# Minibinder variants against translation initiation factor IF-1

Target, translation initiation factor IF-1: MPHASPSGVAEPLIGRVIEPLPDSLYRVELDDGHRVLCHPAGKARLQAVRILPGDRVQVELSAADPGRGRILQRLA

Starting binder: SLNEELALKLLAEMEKAVKEFDKMADDFLSGKAKKTKKNFNKVLMKQYDIYDLTMDIAGYGNPKLIAKAAKLLDRVRKKFHKVNKYYNQ

The predicted pose of the binder on its target:
């Protein structure tokens, strides 16, 4: 299980896109099995139309809500 | 402190972004902005900006500012749900 630090330390994690959601969010399953709802950020915004189920992604979790995160980029 | 100063600056930026989002969303929903993919994407990108600001603010760990940001985000999320529903009908 990740020990995310709410004191401002973001730990990028790796996961896989499970499915898109109706409000233009994505359900992502992290490699540890944890599932989060994400929006695209950074480079992933440029890739947003092409983020598909099964894609490997780098994710940053919310310090305030462990069920929320943002996709930083799609990995090769 | 510097951390509090930075978090307050981000909250002010978020408040500005929410006002801009509200206008874009209202214009789109009312038909003042045409119902096109381009105009929908403008509203979507502004919502993503607001999600980013919320997470950036949370990273500073100030509970009062996190609560304020969460309230603003909830308002944006609810209005975006209407935008998304309107666009996809």
């Amino acid at each position: 299980m990740p020990h995310a630090s709410p004191s401002g330390v973001a730990e990028p994690l790796i996961g896989r896109v499970i499915e898109p959601l109706p409000d233009s969010l994505y359900r992502v399953e992290l490699d540890d099995g944890h599932r989060v709802l994400c929006h695209p950020a950074g480079k992933a915004r440029l890739q947003a139309v092409r983020i598909l189920p099964g894609d490997r992604v780098q994710v940053e979790l919310s310090a305030a809500d462990p069920g929320r995160g943002r996709i930083l980029q799609r990995l090769a | 402190s510097l951390n509090e100063e930075l978090a307050l600056k981000l909250l002010a930026e978020m408040e500005k972004a929410v006002k801009e989002f509200d206008k874009m969303a209202d214009d789109f929903l009312s038909g003042k902005a045409k119902k096109t993919k381009k105009n929908f994407n403008k509203v979507l990108m502004k919502q993503y900006d607001i999600y980013d600001l919320t997470m950036d603010i949370a990273g500073y760990g100030n509970p009062k500012l996190i609560a304020k940001a969460a309230k603003l985000l909830d308002r944006v999320r609810k209005k975006f749900h209407k935008v998304n529903k309107y666009y996809n009908q």

All structures and binding outcomes described here were predicted computationally, not measured.

## Round 1: Tyr48 to Gln

Binder Tyr48, in helix 2, was mutated to Gln. The tyrosine had packed against target His39, Pro40 and Arg45, with backbone hydrogen bonds involving Ser24 and Arg45. The mutation was computed to be strongly unfavorable. No reliable binding pose emerged, suggesting that a flexible amide could not replace the ring.

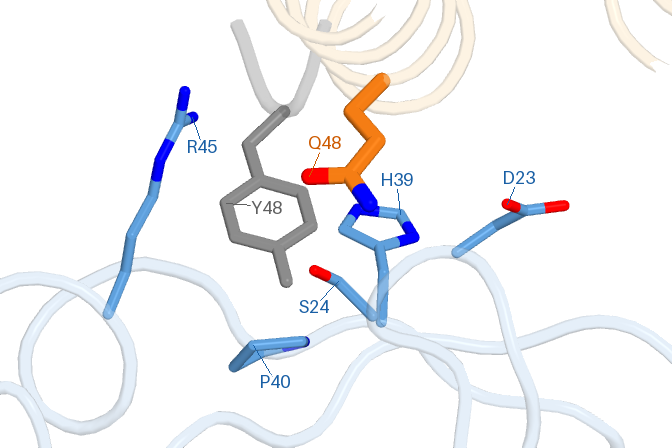
Binder Tyr48 (gray) to Gln (orange), with target Asp23, Ser24, His39, Pro40 and Arg45 in blue. The close-ups each come from a single predicted structure, whose polar contacts are dashed; only those that persist from model to model count as bonds in the text.

## Round 2: Tyr48 to Leu

Leucine replaced the same tyrosine beside target His39, Pro40 and Arg45. This was computed to be highly unfavorable, and the binder's placement became uncertain. Hydrophobicity alone was apparently insufficient here.

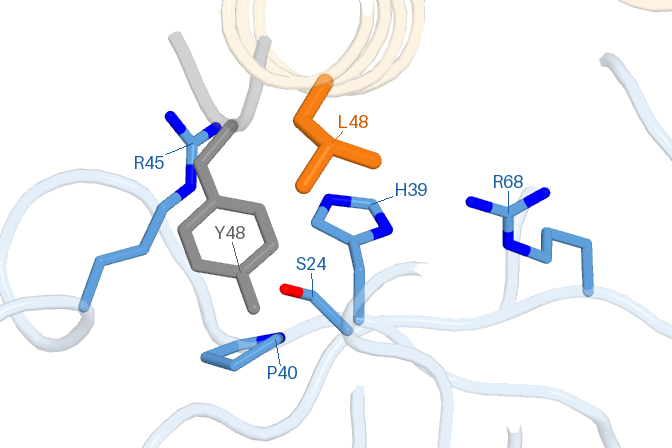
Tyr48 to Leu, with target Ser24, His39, Pro40 and Arg45.

## Round 3: Met55 to Arg

Binder Met55, in helix 2, lay against target Glu60, Ser62, Gly69 and Arg70. Its mutation to Arg was computed to be strongly unfavorable. The complex was poorly defined, possibly because a packing side chain had given way to a positive charge beside target Arg70.

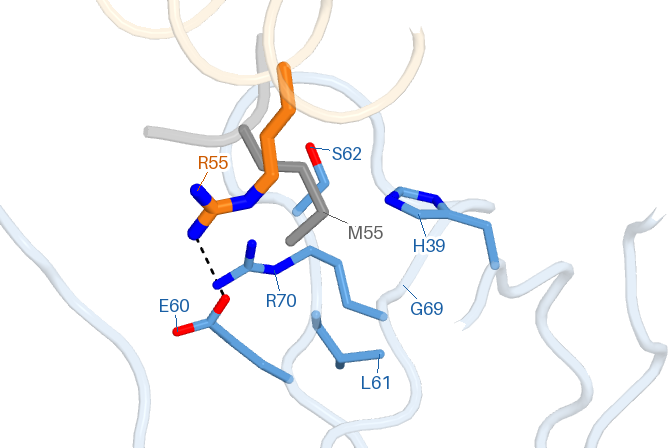
Met55 to Arg, with target Glu60, Ser62, Gly69 and Arg70.

## Round 4: Asp56 to Gly

Glycine replaced binder Asp56, the helix 2 salt-bridge partner of target Arg70. The change was computed to be very unfavorable and left no dependable pose. Glycine removed the charge and may also have loosened the helix.

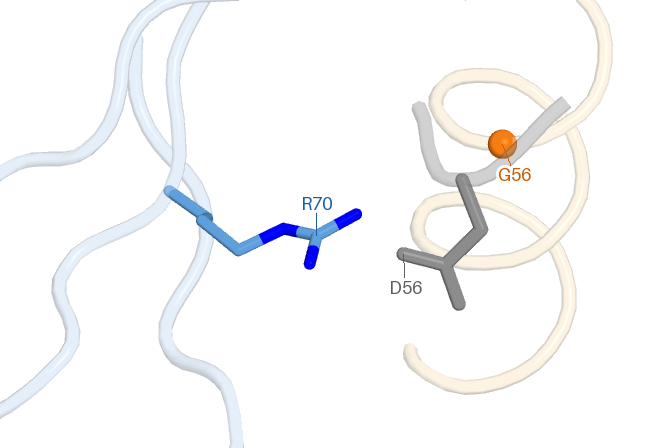
Asp56 to Gly, with target Arg70.

## Round 5: Asp52 to Pro

Binder Asp52, in helix 2, hydrogen-bonded to target His39 and formed salt bridges with Arg45 and Arg70. Proline in its place was computed to be strongly unfavorable. The binder could not be placed reliably, and either the lost carboxylate or a distorted helix could have been responsible.

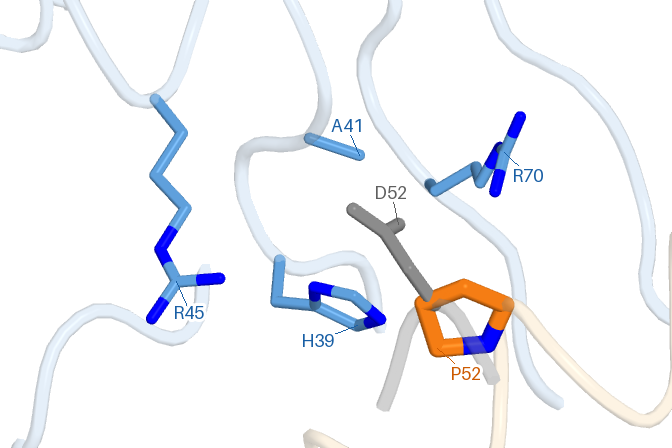
Asp52 to Pro, with target His39, Arg45 and Arg70.

## Round 6: Met55 to Ser

Binder Met55, which rested on target Glu60, Ser62, Gly69 and Arg70, was shortened to Ser. The result was computed to be highly unfavorable, with no well-defined complex. Serine was probably too small and polar to cover this surface.

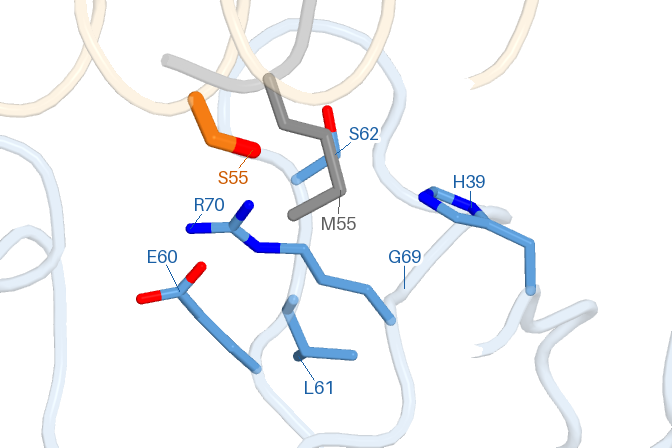
Met55 to Ser, with target Glu60, Ser62, Gly69 and Arg70.

## Round 7: Gly59 to Leu

Binder Gly59, in helix 2, only grazed target Pro6, Ser7, Gly8 and Ala63. Mutation to Leu was computed to be roughly neutral and was not kept. Leucine merely brushed target Ala63, so its bulk seemed to add little packing.

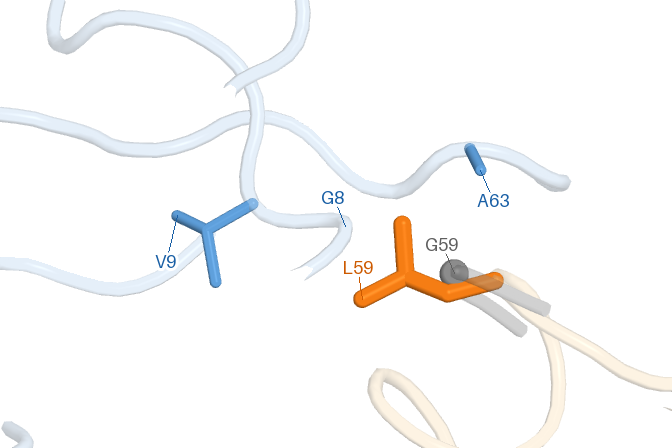
Gly59 to Leu, with target Gly8, Val9 and Ala63.

## Round 8: Asp56 to His

Histidine was substituted for binder Asp56, which paired with target Arg70. This was computed to be strongly unfavorable, and the starting binder remained the parent sequence. No trustworthy pose resulted, plausibly because a mostly neutral histidine could not sustain the salt bridge.

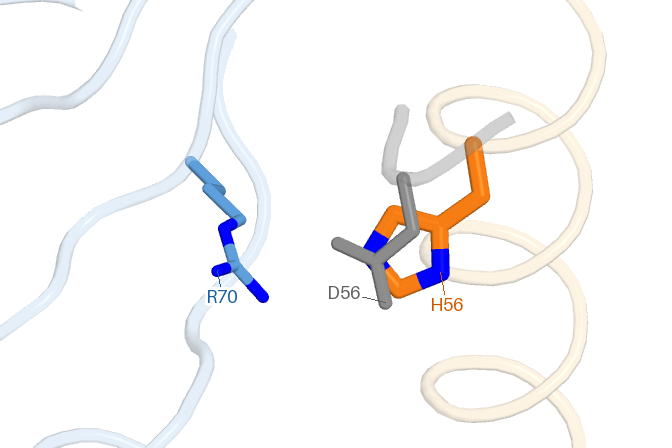
Asp56 to His, with target Arg70.

## Round 9: Ala58 to Gly

Binder Ala58, in helix 2, made glancing contact with target Ala63 and Ala64. Its mutation to Gly was computed to be favorable and entered the parent sequence. Glycine touched the same loop just as lightly, so the contacts did not explain the gain.

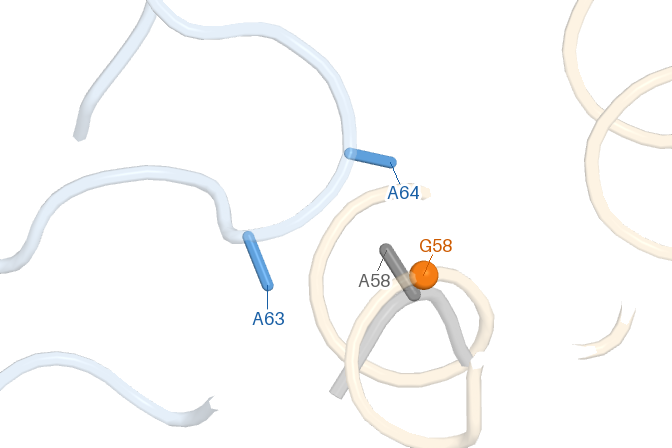
Ala58 to Gly, with target Ala63 and Ala64.

## Round 10: Tyr48 to Ser

In the updated parent sequence, Ser replaced Tyr48, which contacted target Ser24, His39, Pro40 and Arg45. The mutation was computed to be very unfavorable, leaving the pose unresolved. Together with Gln and Leu, this suggested that the site needed tyrosine's combination of aromatic surface and far-reaching hydroxyl.

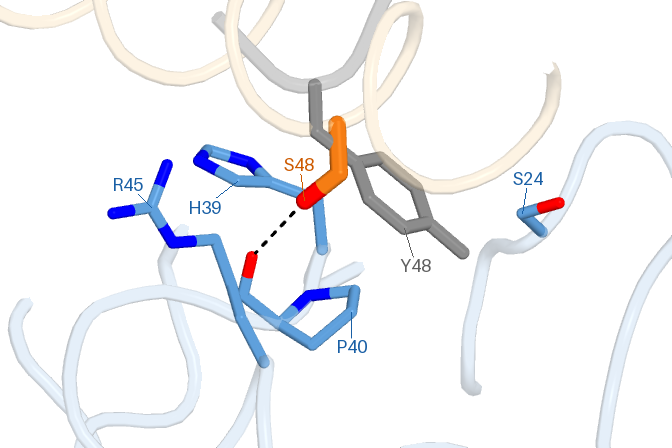
Tyr48 to Ser, with target Ser24, His39, Pro40 and Arg45.

## Round 11: Asp49 to Leu

Binder Asp49, in helix 2, formed a salt bridge with target Arg45. Leucine here was computed to be strongly unfavorable. No credible pose was obtained, probably because a nonpolar side chain could not complement the arginine's charge.

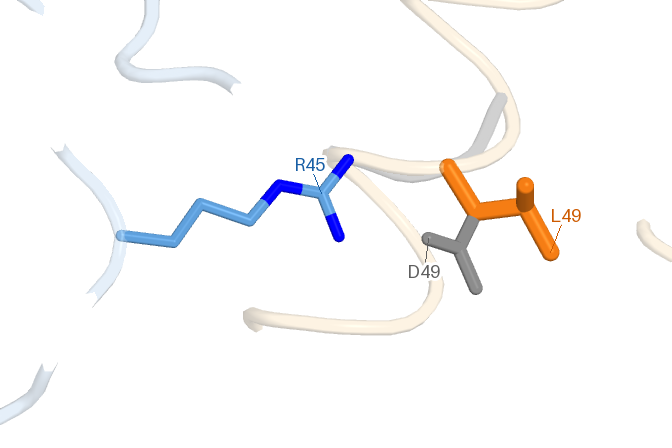
Asp49 to Leu, overlaid on the parent sequence's pose, with target Arg45.

## Round 12: Ile66 to Met

Binder Ile66, in helix 3, packed against target Ala64. Changing it to Met was computed to be unfavorable. Methionine kept that contact, but binder Asn84 lost its hydrogen bond to target Asp23, perhaps reflecting a small shift of the helix.

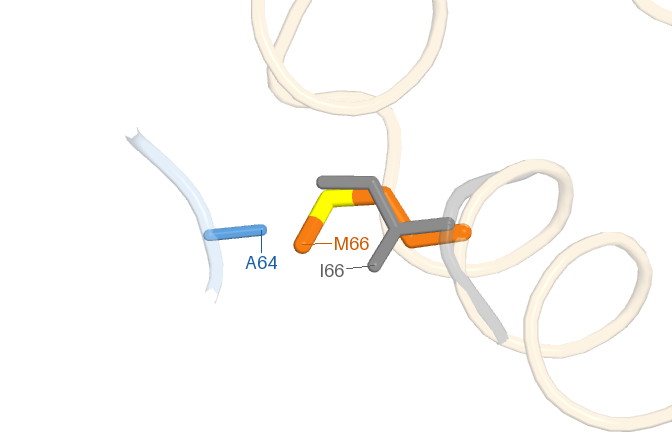
Ile66 to Met, with target Ala64.

## Round 13: Tyr51 to Met

Methionine replaced binder Tyr51, a helix 2 residue resting on target Leu25 and His39. The mutation was computed to be favorable and was carried forward. Met51 kept both contacts, although binder Leu44 left target Ser24 and binder Asn84 lost its hydrogen bond to target Asp23. A flexible side chain may have fitted better, but the contacts alone did not account for the improvement.

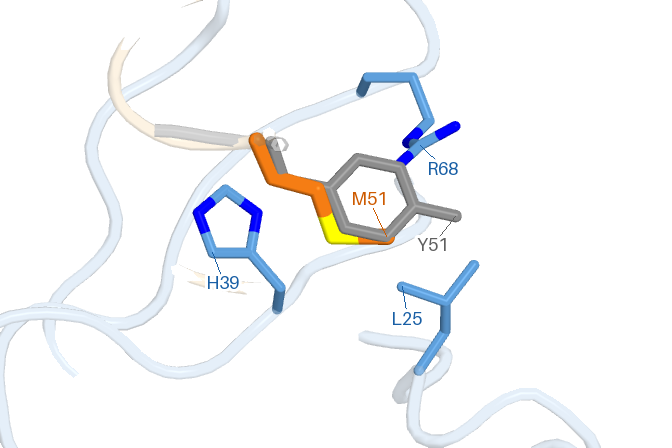
Tyr51 to Met, with target Leu25, His39 and Arg68.

## Round 14: Asn3 to Met

Binder Asn3, in helix 1, had no persistent target contact. Its mutation to Met was computed to be about neutral and was not retained. Met3 likewise made no lasting contact, which probably explained the result. Elsewhere, binder Leu44 replaced Tyr48 in packing against target Ser24, and binder Asn84 regained its bond to target Asp23.

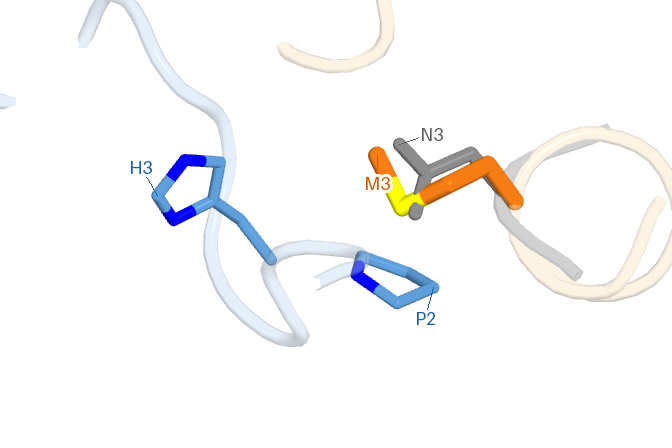
Asn3 to Met, with target Pro2 and His3.

## Round 15: Asp56 to His

With Gly58 and Met51 in the parent sequence, His replaced Asp56, still paired with target Arg70. This was computed to be highly unfavorable. His56 only skimmed the arginine, again pointing to a need for negative charge. The peripheral changes of round 14 recurred and binder Met45 met target Arg45, evidently without compensating.

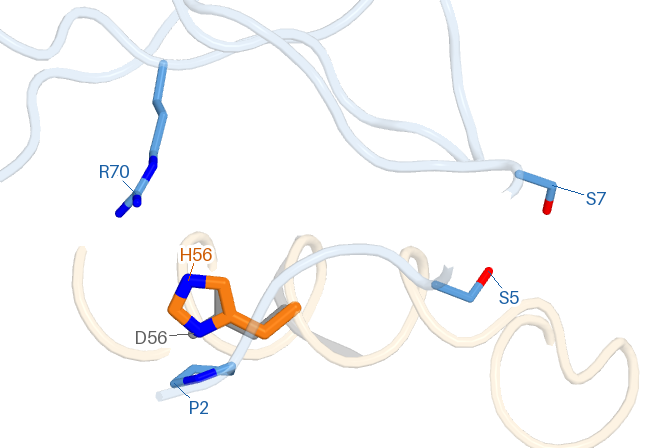
Asp56 to His, with target Pro2, Ser5, Ser7 and Arg70.

## Round 16: Met55 to Phe

Phenylalanine replaced binder Met55 against target Glu60, Ser62, Gly69 and Arg70. The substitution was computed to be unfavorable. The ring kept these contacts and also reached target His39, Leu61 and Arg68, while the peripheral changes of round 14 reappeared. Despite touching more, a rigid ring presumably fitted less well than methionine.

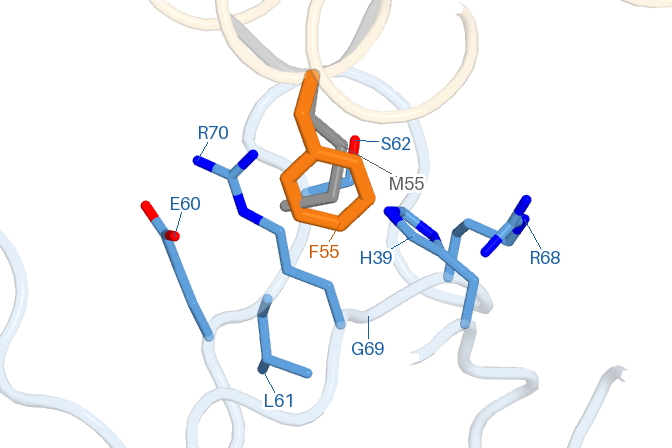
Met55 to Phe, with target His39, Glu60, Leu61, Ser62, Arg68, Gly69 and Arg70.

## Round 17: Met55 to Trp

Binder Met55, on the same target patch around Glu60 and Gly69, was mutated to Trp. This was computed to be strongly unfavorable. Tryptophan added target Leu61 to its contacts, but binder Asp56 lost its salt bridge to target Arg70, and binder Ile66 left target Ala64. The backbone hydrogen bond with target Arg45 passed from binder Tyr48 to Met45. The bulky indole likely pushed the interface out of alignment.

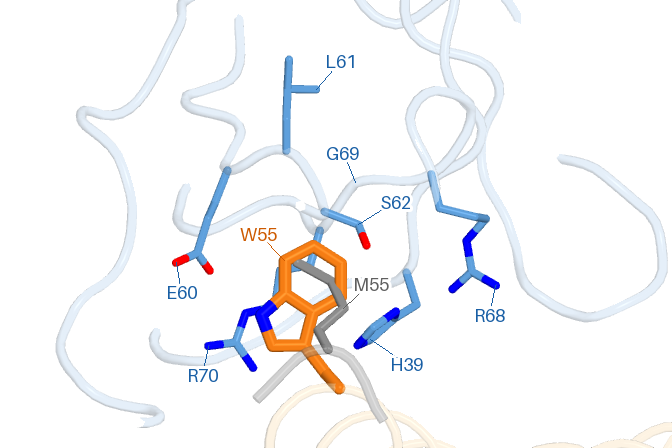
Met55 to Trp, with target Glu60, Leu61, Ser62, Gly69 and Arg70.

## Round 18: Arg77 to Glu

Binder Arg77, in helix 3, lay close to target Arg68. Mutation to Glu was computed to be favorable and was kept. Glu77 formed a salt bridge with that arginine, probably turning repulsion into attraction. The peripheral changes of round 14 returned, but they had also accompanied neutral and unfavorable mutations, making the charge reversal the likelier cause.

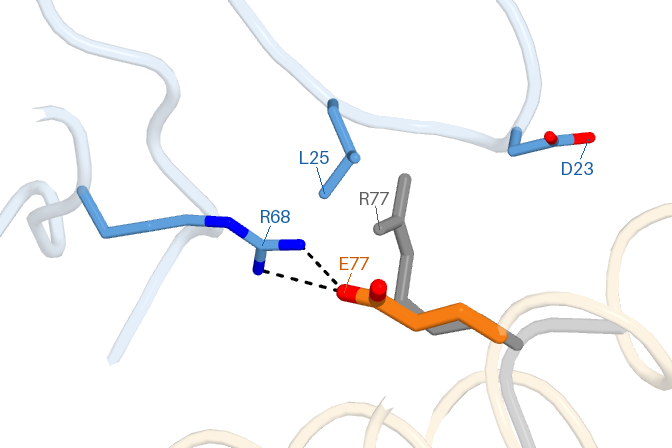
Arg77 to Glu, with target Asp23, Leu25 and Arg68.

## Final design and target preferences

The best design combined Ala58 to Gly, Tyr51 to Met and Arg77 to Glu. It was computed to be far more favorable than the starting binder, with a confidently predicted interface.

Final binder: SLNEELALKLLAEMEKAVKEFDKMADDFLSGKAKKTKKNFNKVLMKQYDIMDLTMDIGGYGNPKLIAKAAKLLDRVEKKFHKVNKYYNQ

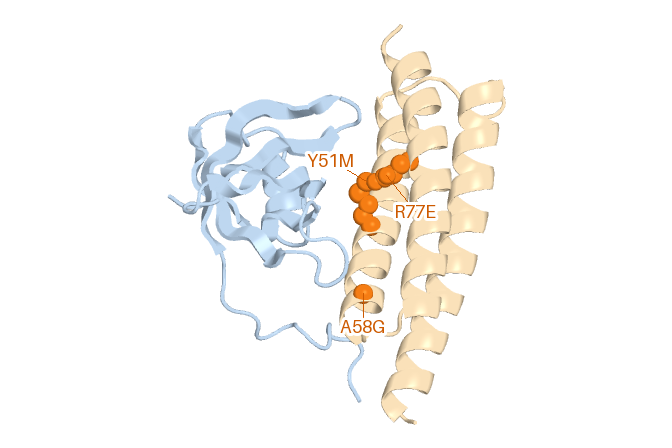
The final complex, with the target in pale blue, the binder in pale orange and the mutated side chains as orange spheres.

The predictions favored acidic binder residues facing the target's arginines: Asp49 and Asp52 at Arg45, Asp52 and Asp56 at Arg70, and Glu77 at Arg68. For packing along binder helix 2, they favored Tyr48 against target His39, Pro40 and Arg45, and flexible, hydrophobic methionines at positions 51 and 55. Glycine was preferred to alanine at 58, for unclear reasons. On binder helix 3, Ile66 met target Ala64, while Phe80, His81 and Asn84 contacted target Asp23. These last three were never varied, nor was binder Leu44 beside target Ser24.

The predictions disfavored removing the helix 2 aspartates at 49, 52 or 56, replacing Tyr48 with smaller nonaromatic residues, exchanging Ile66 for Met, or leaving a positive charge opposite target Arg68. At position 55, small polar, positively charged and aromatic side chains all fared worse than methionine, suggesting that fit mattered more than the extent of contact.